Swapping side chains on a minibinder against a polyketide cyclase

The target was a polyketide cyclase/dehydrase/lipid transport protein from Pseudonocardiaceae.

Target sequence: MTRSLSMPADAENLFEIITDLENLSAWLPRGLEVERYGPNLVRLWLPHGAVERHIAIDWENLRVVWGSDATPSYRGRVQVLRIGPHRSAVTADVVGASGIADPRVDSWLDQALHALAEVVAVEHPCTPPRQFQAAAAR

Starting sequence of the 81-residue minibinder: RRRRRRRRRERRRRMLEGMSPEQKERLEKLWEKLSKMIEKELEKYEKTGNEEDMVDILFNLILGAGMIPAEAEAALQKKNQ

Backbone model:
Amino acid sequence: MTRSLSMPADAENLFEIITDLENLSAWLPRGLEVERYGPNLVRLWLPHGAVERHIAIDWENLRVVWGSDATPSYRGRVQVLRIGPHRSAVTADVVGASGIADPRVDSWLDQALHALAEVVAVEHPCTPPRQFQAAAAR
Amino acid sequence: RRRRRRRRRERRRRMLEGMSPEQKERLEKLWEKLSKMIEKELEKYEKTGNEEDMVDILFNLILGAGMIPAEAEAALQKKNQ
């Protein structure tokens, strides 16, 4: 199930931020730290050890993809789409455990997107342009 | 612990210093909400003993949290116009 949000940002700058996992680590709960280890590997530090997973970062298409058929519980995609000079859409599509749609994951993504919308609403009290959102979603 | 830890702290400081007090408060509330969701899901999977599900959920949360830094950076770019 695909979730999408339009933002007042340059597409390449937005993608650089999304793939800069050190920014994310600054906000994660204590004991969690994430880093990119090489071009296609992400390491997550847990209190008792570290785990690694592969991701595919496509700078030409501004897309991050992870998982495969061999990892039915780990599969997803995030992509940035340029709408205008300072406006872009971020789309996310994440499957649940065992490759089946998982209401918990969908609820998590929806809550994350709604939380982002609250931040955008504070800076831009009007709703994002509906024409661009509807066209991308259709 | 190294140069990465110093860069992590510097980057967060830079993001927060470029925001208004209202933007800072909203961003911190957003991260607190996400952190609580992460902890709640980790508690559920801690009892199952299935580390693979925990890792998958953490990576999904990492991607969701990644959108939030993007919004904060976009706000800083707008101020610098």

All structures and binding effects here are model predictions, and experiments might show otherwise.

Trial 1. V55W was predicted to be unfavorable for binding the target. Valine, in the binder's third helix, had rested against target V51, but with tryptophan the binder could not be placed reliably. The indole ring may have been too bulky for this spot. The starting design remained the current lead.

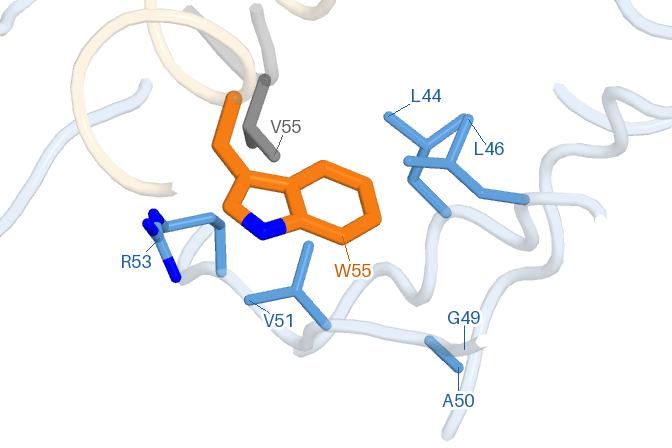
V55W near target L44, L46, V51 and R53, with the old side chain gray, the new one orange and target residues blue. Throughout, dashed lines are the polar contacts of just the one model drawn; the text goes by what most predictions agree on, which may be fewer bonds.

Trial 2. As a variant of the current lead, R8L/A75T was predicted to bind about equally well. R8, in the binder's first helix, had hydrogen-bonded to the backbone of target S25. Leucine cannot do that, but it lay against target S25 and E33 in a shifted pose. Binder A75 had only grazed target E123, and threonine found no lasting partner. Neither swap was kept.

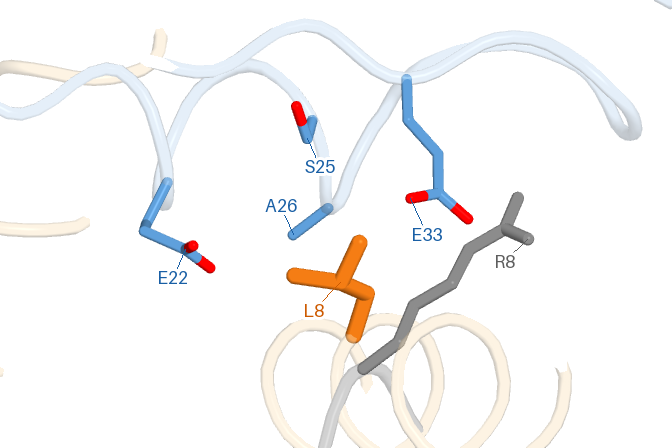
R8L beside target S25, A26 and E33, with the old binder overlaid on the new pose.

Trial 3. Relative to the current lead, E71A strengthened the predicted association with the target. The glutamate, in the binder's third helix, had pressed against target L116 and V119, which offer a charge no compensation. Alanine nestled among target I17, I18 and L116, and the pose shifted, bringing binder M67 onto target L21. Removing a carboxylate from these oily surroundings probably allowed a better fit. This variant became the current lead.

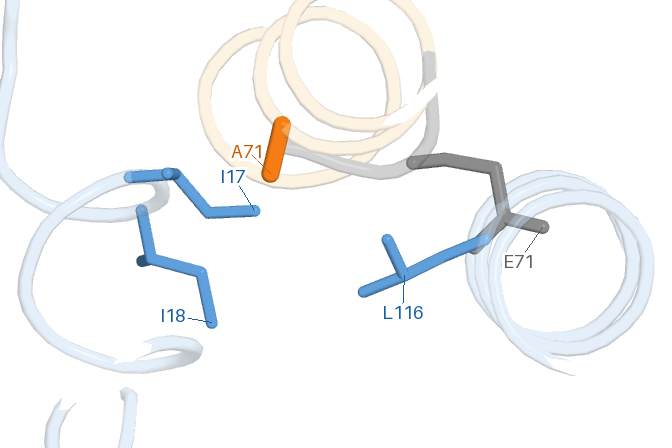
E71A among target I17, I18 and L116, with the old binder overlaid on the new pose.

Trial 4. With V55G/F59V/L63E, the modelled complex seemed far more loosely bound and had no dependable pose. These third-helix residues had covered a largely hydrophobic patch: V55 met target V51 and R53, F59 reached target V42, L44 and Y74 among others, and L63 touched target W66 and Y74. Shrinking two side chains and charging the third plausibly dismantled that packing, though no swap could be blamed individually. All were discarded.

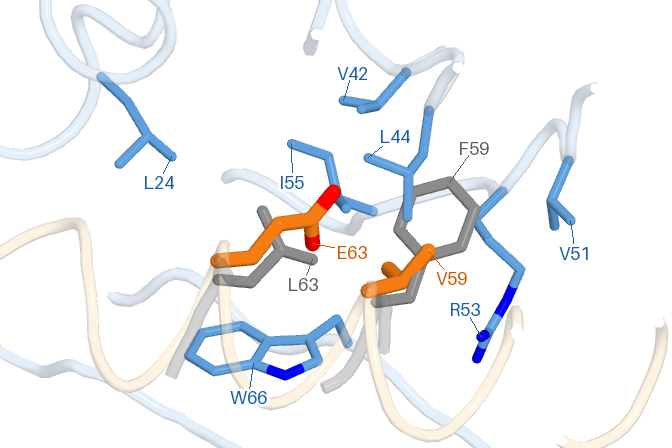
F59V and L63E near target V42, L44, V51, R53 and W66.

Trial 5. Introducing A70N/K78E raised predicted binding to the target. Along the binder's third helix, position 70 moved from target N23 and L24 to I17 and I18. K78 had lacked a steady partner, whereas glutamate settled against target P8, A9 and H124 and hydrogen-bonded to target H86. That new foothold may have helped, but the swaps were not tested separately. Both joined E71A in the current lead.

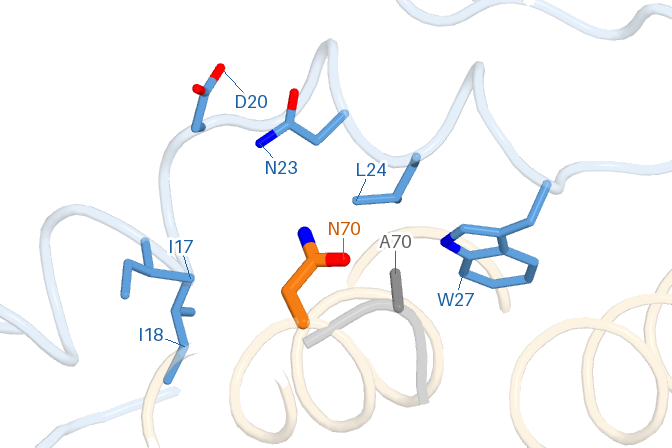
A70N with target I17, I18, D20, N23 and L24.

Trial 6. With R5W on the binder, computed affinity roughly matched that of the current lead. The first-helix arginine had made no persistent target contact, and tryptophan merely brushed target E33. A large aromatic ring probably offered little with so little to lean on. The swap was not retained.

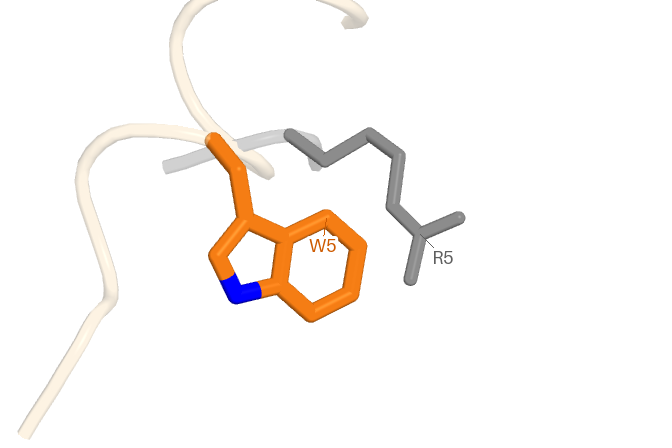
R5W, with no target residue close enough to be drawn.

Trial 7. R8N was predicted to be unfavorable for binding. Binder R8 had hydrogen-bonded to the backbone of target S25 and L28 while lying along A26 and W27. The shorter asparagine only touched target S25. Lost reach may explain the drop, although trial 2 had removed this arginine without evident cost, so context probably mattered. The current lead stood.

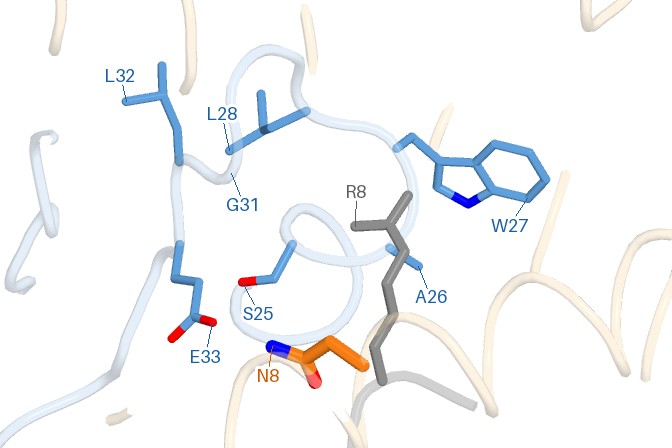
R8N beside target S25, A26, W27 and L28.

Trial 8. As a variant of the current lead, A74R was a weaker predicted binder. The third-helix alanine had sat against target L14. Arginine instead met target I17 and N23 and formed a salt bridge with D20, while binder R26 lost its packing against target V119 and V122. The new ion pair apparently did not repay the disturbance of fitting in a long side chain. Alanine stayed.

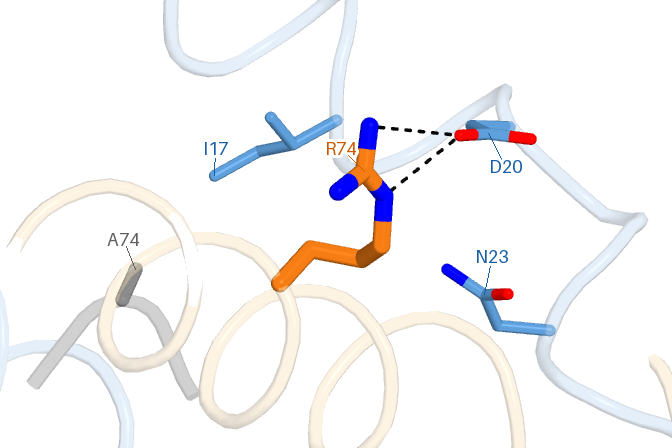
A74R near target I17, D20 and N23, with the old binder overlaid on the new pose.

Trial 9. Relative to the current lead, K33R/E46F/I57V weakened the modelled association. E46, in the binder's second helix, had formed a salt bridge with target R30, which phenylalanine traded for packing against target P47 and H48. Binder positions 33 and 57 had little target contact before or after. The missing charge pair was a plausible cause, though not an isolated one, and the variant was dropped.

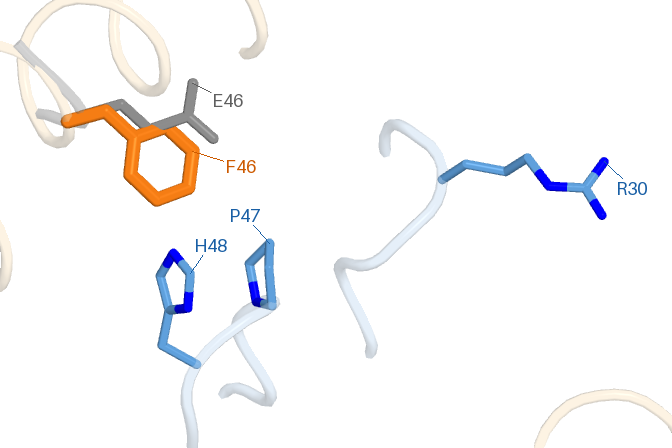
E46F near target R30, P47 and H48.

Trial 10. With R11N/L34N/K79R, the predicted complex seemed more loosely bound. R11, in the binder's first helix, had formed a salt bridge with target E22 and hydrogen bonds to its backbone and to N23; asparagine scarcely reached N23. At binder position 34, leucine's hydrophobic contact with target W27 and A112 gave way to asparagine against W108. Binder R79 touched target E123 without lysine's salt bridge or hydrogen bond. Any of these losses could have mattered, and no swap was kept.

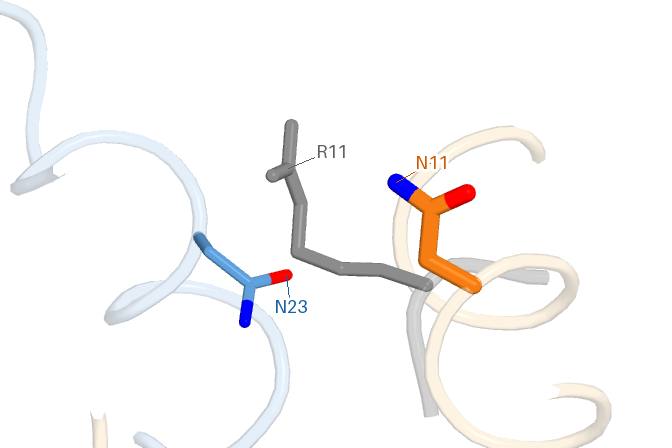
R11N near target N23, with the old binder overlaid on the new pose.

Trial 11. Introducing V55F/E78F lowered predicted binding. Binder F55 added target L46 to the existing V51 contact. Binder F78 left glutamate's site at target P8, A9, H86 and H124 for P129 and F132, and the pose shifted. The new aromatic contacts apparently did not make up for the original fit. The current lead was unchanged.

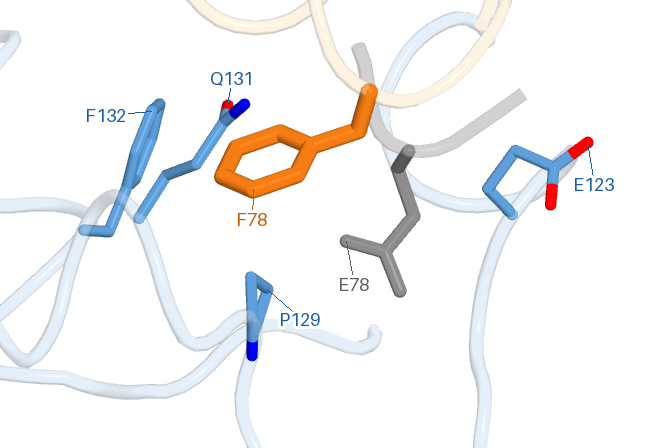
E78F near target E123, P129 and F132, with the old binder overlaid on the new pose.

Trial 12. With L63Q on the binder, computed affinity decreased relative to the current lead. Leucine had fitted against target L21, W66 and Y74. Glutamine hydrogen-bonded to target Y74 but lost the other partners. This suggested that hydrophobic packing was worth more here than a polar bond, consistent with trial 4, which included L63E. Leucine was retained.

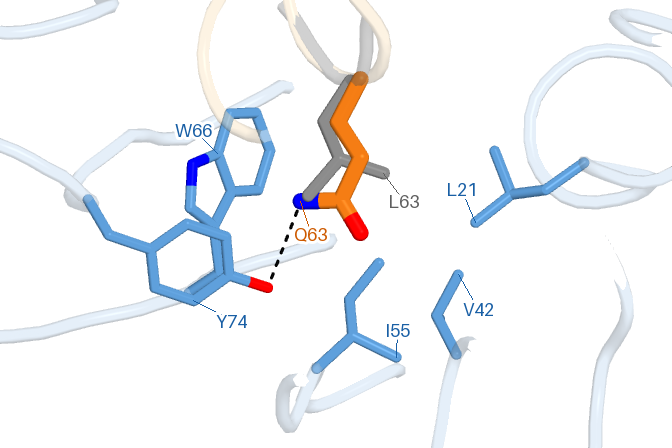
L63Q among target L21, W66 and Y74.

Trial 13. N60A was predicted to be strongly unfavorable for binding. This third-helix asparagine had hydrogen-bonded to target W66 and to the backbone of target S73, R75 and V95. Alanine only touched target V94. An amide can both donate and accept hydrogen bonds, and a methyl group does neither, so the swap probably removed a polar anchor amid the hydrophobic contacts. It was rejected.

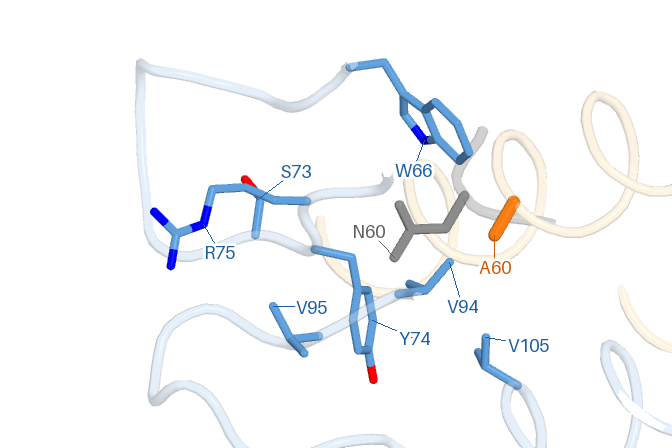
N60A near target W66, S73, R75, V94 and V95.

Trial 14. As a variant of the current lead, R11E/I38W/E39D was a much weaker predicted binder. Binder E11 held no steady contact, perhaps repelled by target E22, arginine's former partner. In the binder's second helix, W38 kept target L28 and P29 but lost W27, and the shorter D39 lacked glutamate's salt bridge to target R30. The damage could not be apportioned, and the current lead stayed.

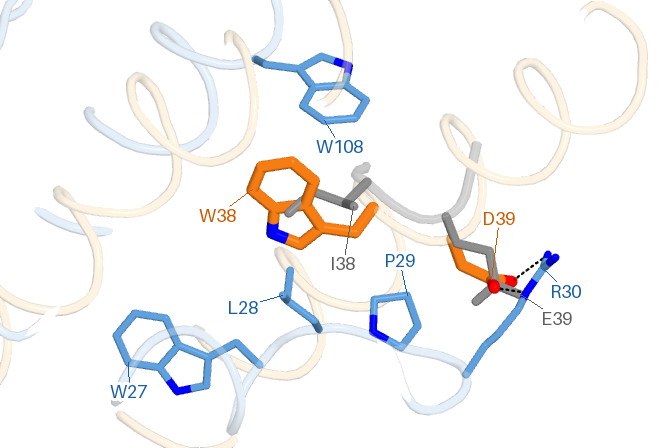
I38W and E39D beside target W27, L28, P29 and R30.

Trial 15. Relative to the current lead, R8K/R26Y weakened the predicted association. Binder K8 preserved the hydrogen bonds to the backbone of target S25 and L28 but lost contact with W27. In the binder's second helix, Y26 kept target V122 while giving up V119 and arginine's salt bridge to E123. Either change might have contributed, and neither was carried forward.

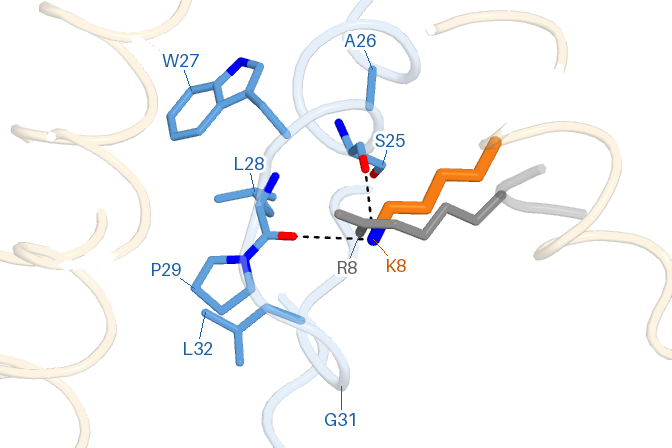
R8K beside target S25, A26, W27 and L28.

Trial 16. With M37V/F59E/A72Y, the modelled complex seemed far more loosely bound. Binder V37 lost methionine's contacts with target W108 and Q111, while binder Y72 gained packing against target L116 and V119. Binder E59 formed a salt bridge with target R53 and a hydrogen bond to Y74, but let go of V42, V51 and E52. Putting a charge in this hydrophobic patch was probably costly, although the other swaps confounded the comparison. The variant was set aside.

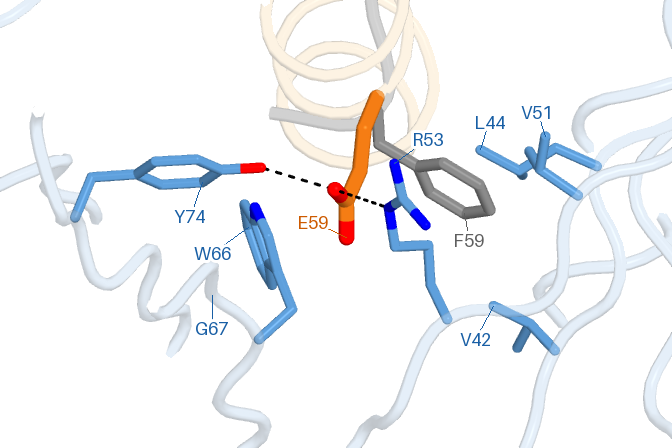
F59E among target V42, L44, R53, W66 and Y74.

Trial 17. Introducing D56F/G64F/Q77L sharply lowered predicted binding. Binder D56 had formed a salt bridge with target R53, whereas phenylalanine lay against target V105. Binder G64 had just skimmed target W66, V78, V94 and L109, and its replacement met W108. Binder L77 lost glutamine's hydrogen bond to target N13. The pose shifted, perhaps because the rings needed more room. None of these swaps was adopted.

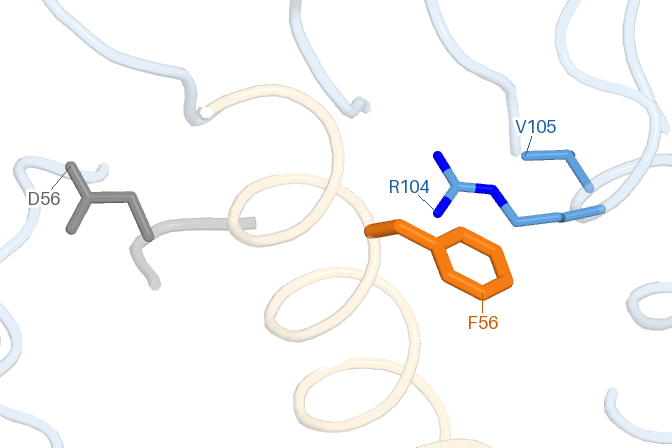
D56F near target R104 and V105, with the old binder overlaid on the new pose.

Trial 18. With R8N/K33L/K79E on the binder, computed affinity increased relative to the current lead. Binder N8 again touched only target S25, and L33, like lysine, hardly met target Q111 and A115. Binder E79 lost lysine's bonds to target E123. Elsewhere, binder R26 and N70 gained hydrogen bonds to the backbone of target V119 and D20, respectively. The swapped residues' own contacts did not explain the gain. Since R8N alone had fared worse, the benefit presumably depended on one or both companion swaps. This variant became the current lead.

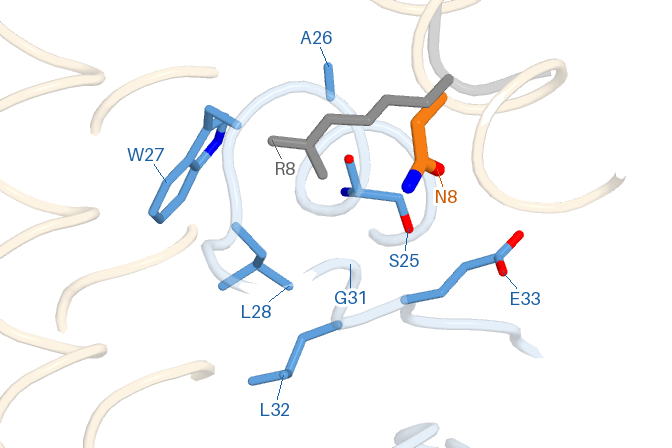
R8N beside target S25, A26, W27 and L28.

Trial 19. R11Q/R26K was predicted to be unfavorable for binding. Binder Q11 gave up arginine's network with target E22, N23 and A26, retaining only a faint touch on N23. Binder K26 still lay against target V119 and V122 but lost the backbone hydrogen bond to V119. Both arginines may have offered bonding that their replacements could not, and both were kept.

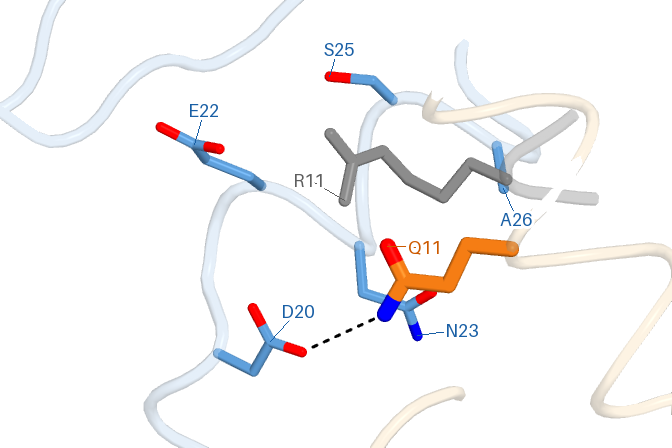
R11Q near target E22, N23 and A26.

The best design overall came from trial 18 and carried R8N/K33L/A70N/E71A/K78E/K79E. It was predicted to bind far better than the starting design, with a confidently modelled interface.

Final sequence: RRRRRRRNRERRRRMLEGMSPEQKERLEKLWELLSKMIEKELEKYEKTGNEEDMVDILFNLILGAGMIPNAAEAALQEENQ

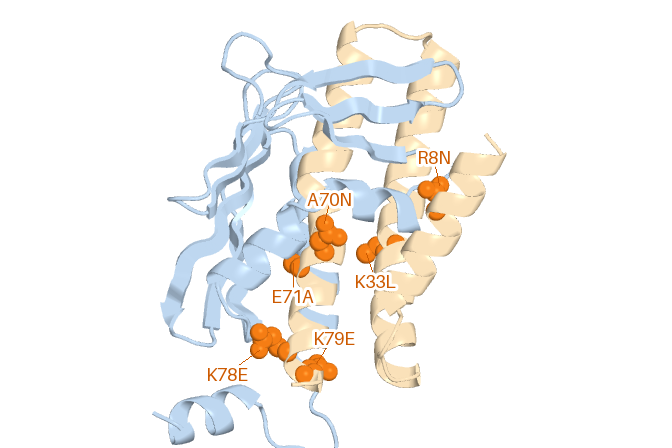
The final complex, with the target pale blue, the binder pale orange and side chains that differ from the start as orange spheres.

The predictions favored an interface centered on the binder's third helix. Single swaps gave the clearest evidence: a hydrogen-bonding asparagine at 60 for target W66 and the nearby backbone, a hydrophobic leucine at 63 against target W66 and Y74, and small alanines at 71 and 74 beside target L14, I17, I18 and L116. Combined swaps also pointed to an aromatic F59 over target V42 and L44, an acidic D56 facing target R53, and N70 together with E78.

On the other helices, the predictions favored arginine at 11 for target E22 and N23, arginine at 26 beside target V119, hydrophobic residues at 34, 37 and 38 around target W27 and W108, and glutamates at 39 and 46 near target R30, though all this rested on combined swaps. They argued against bulky rings at 55, charged or polar groups in the hydrophobic patches, and giving up a close fit for one new salt bridge or hydrogen bond.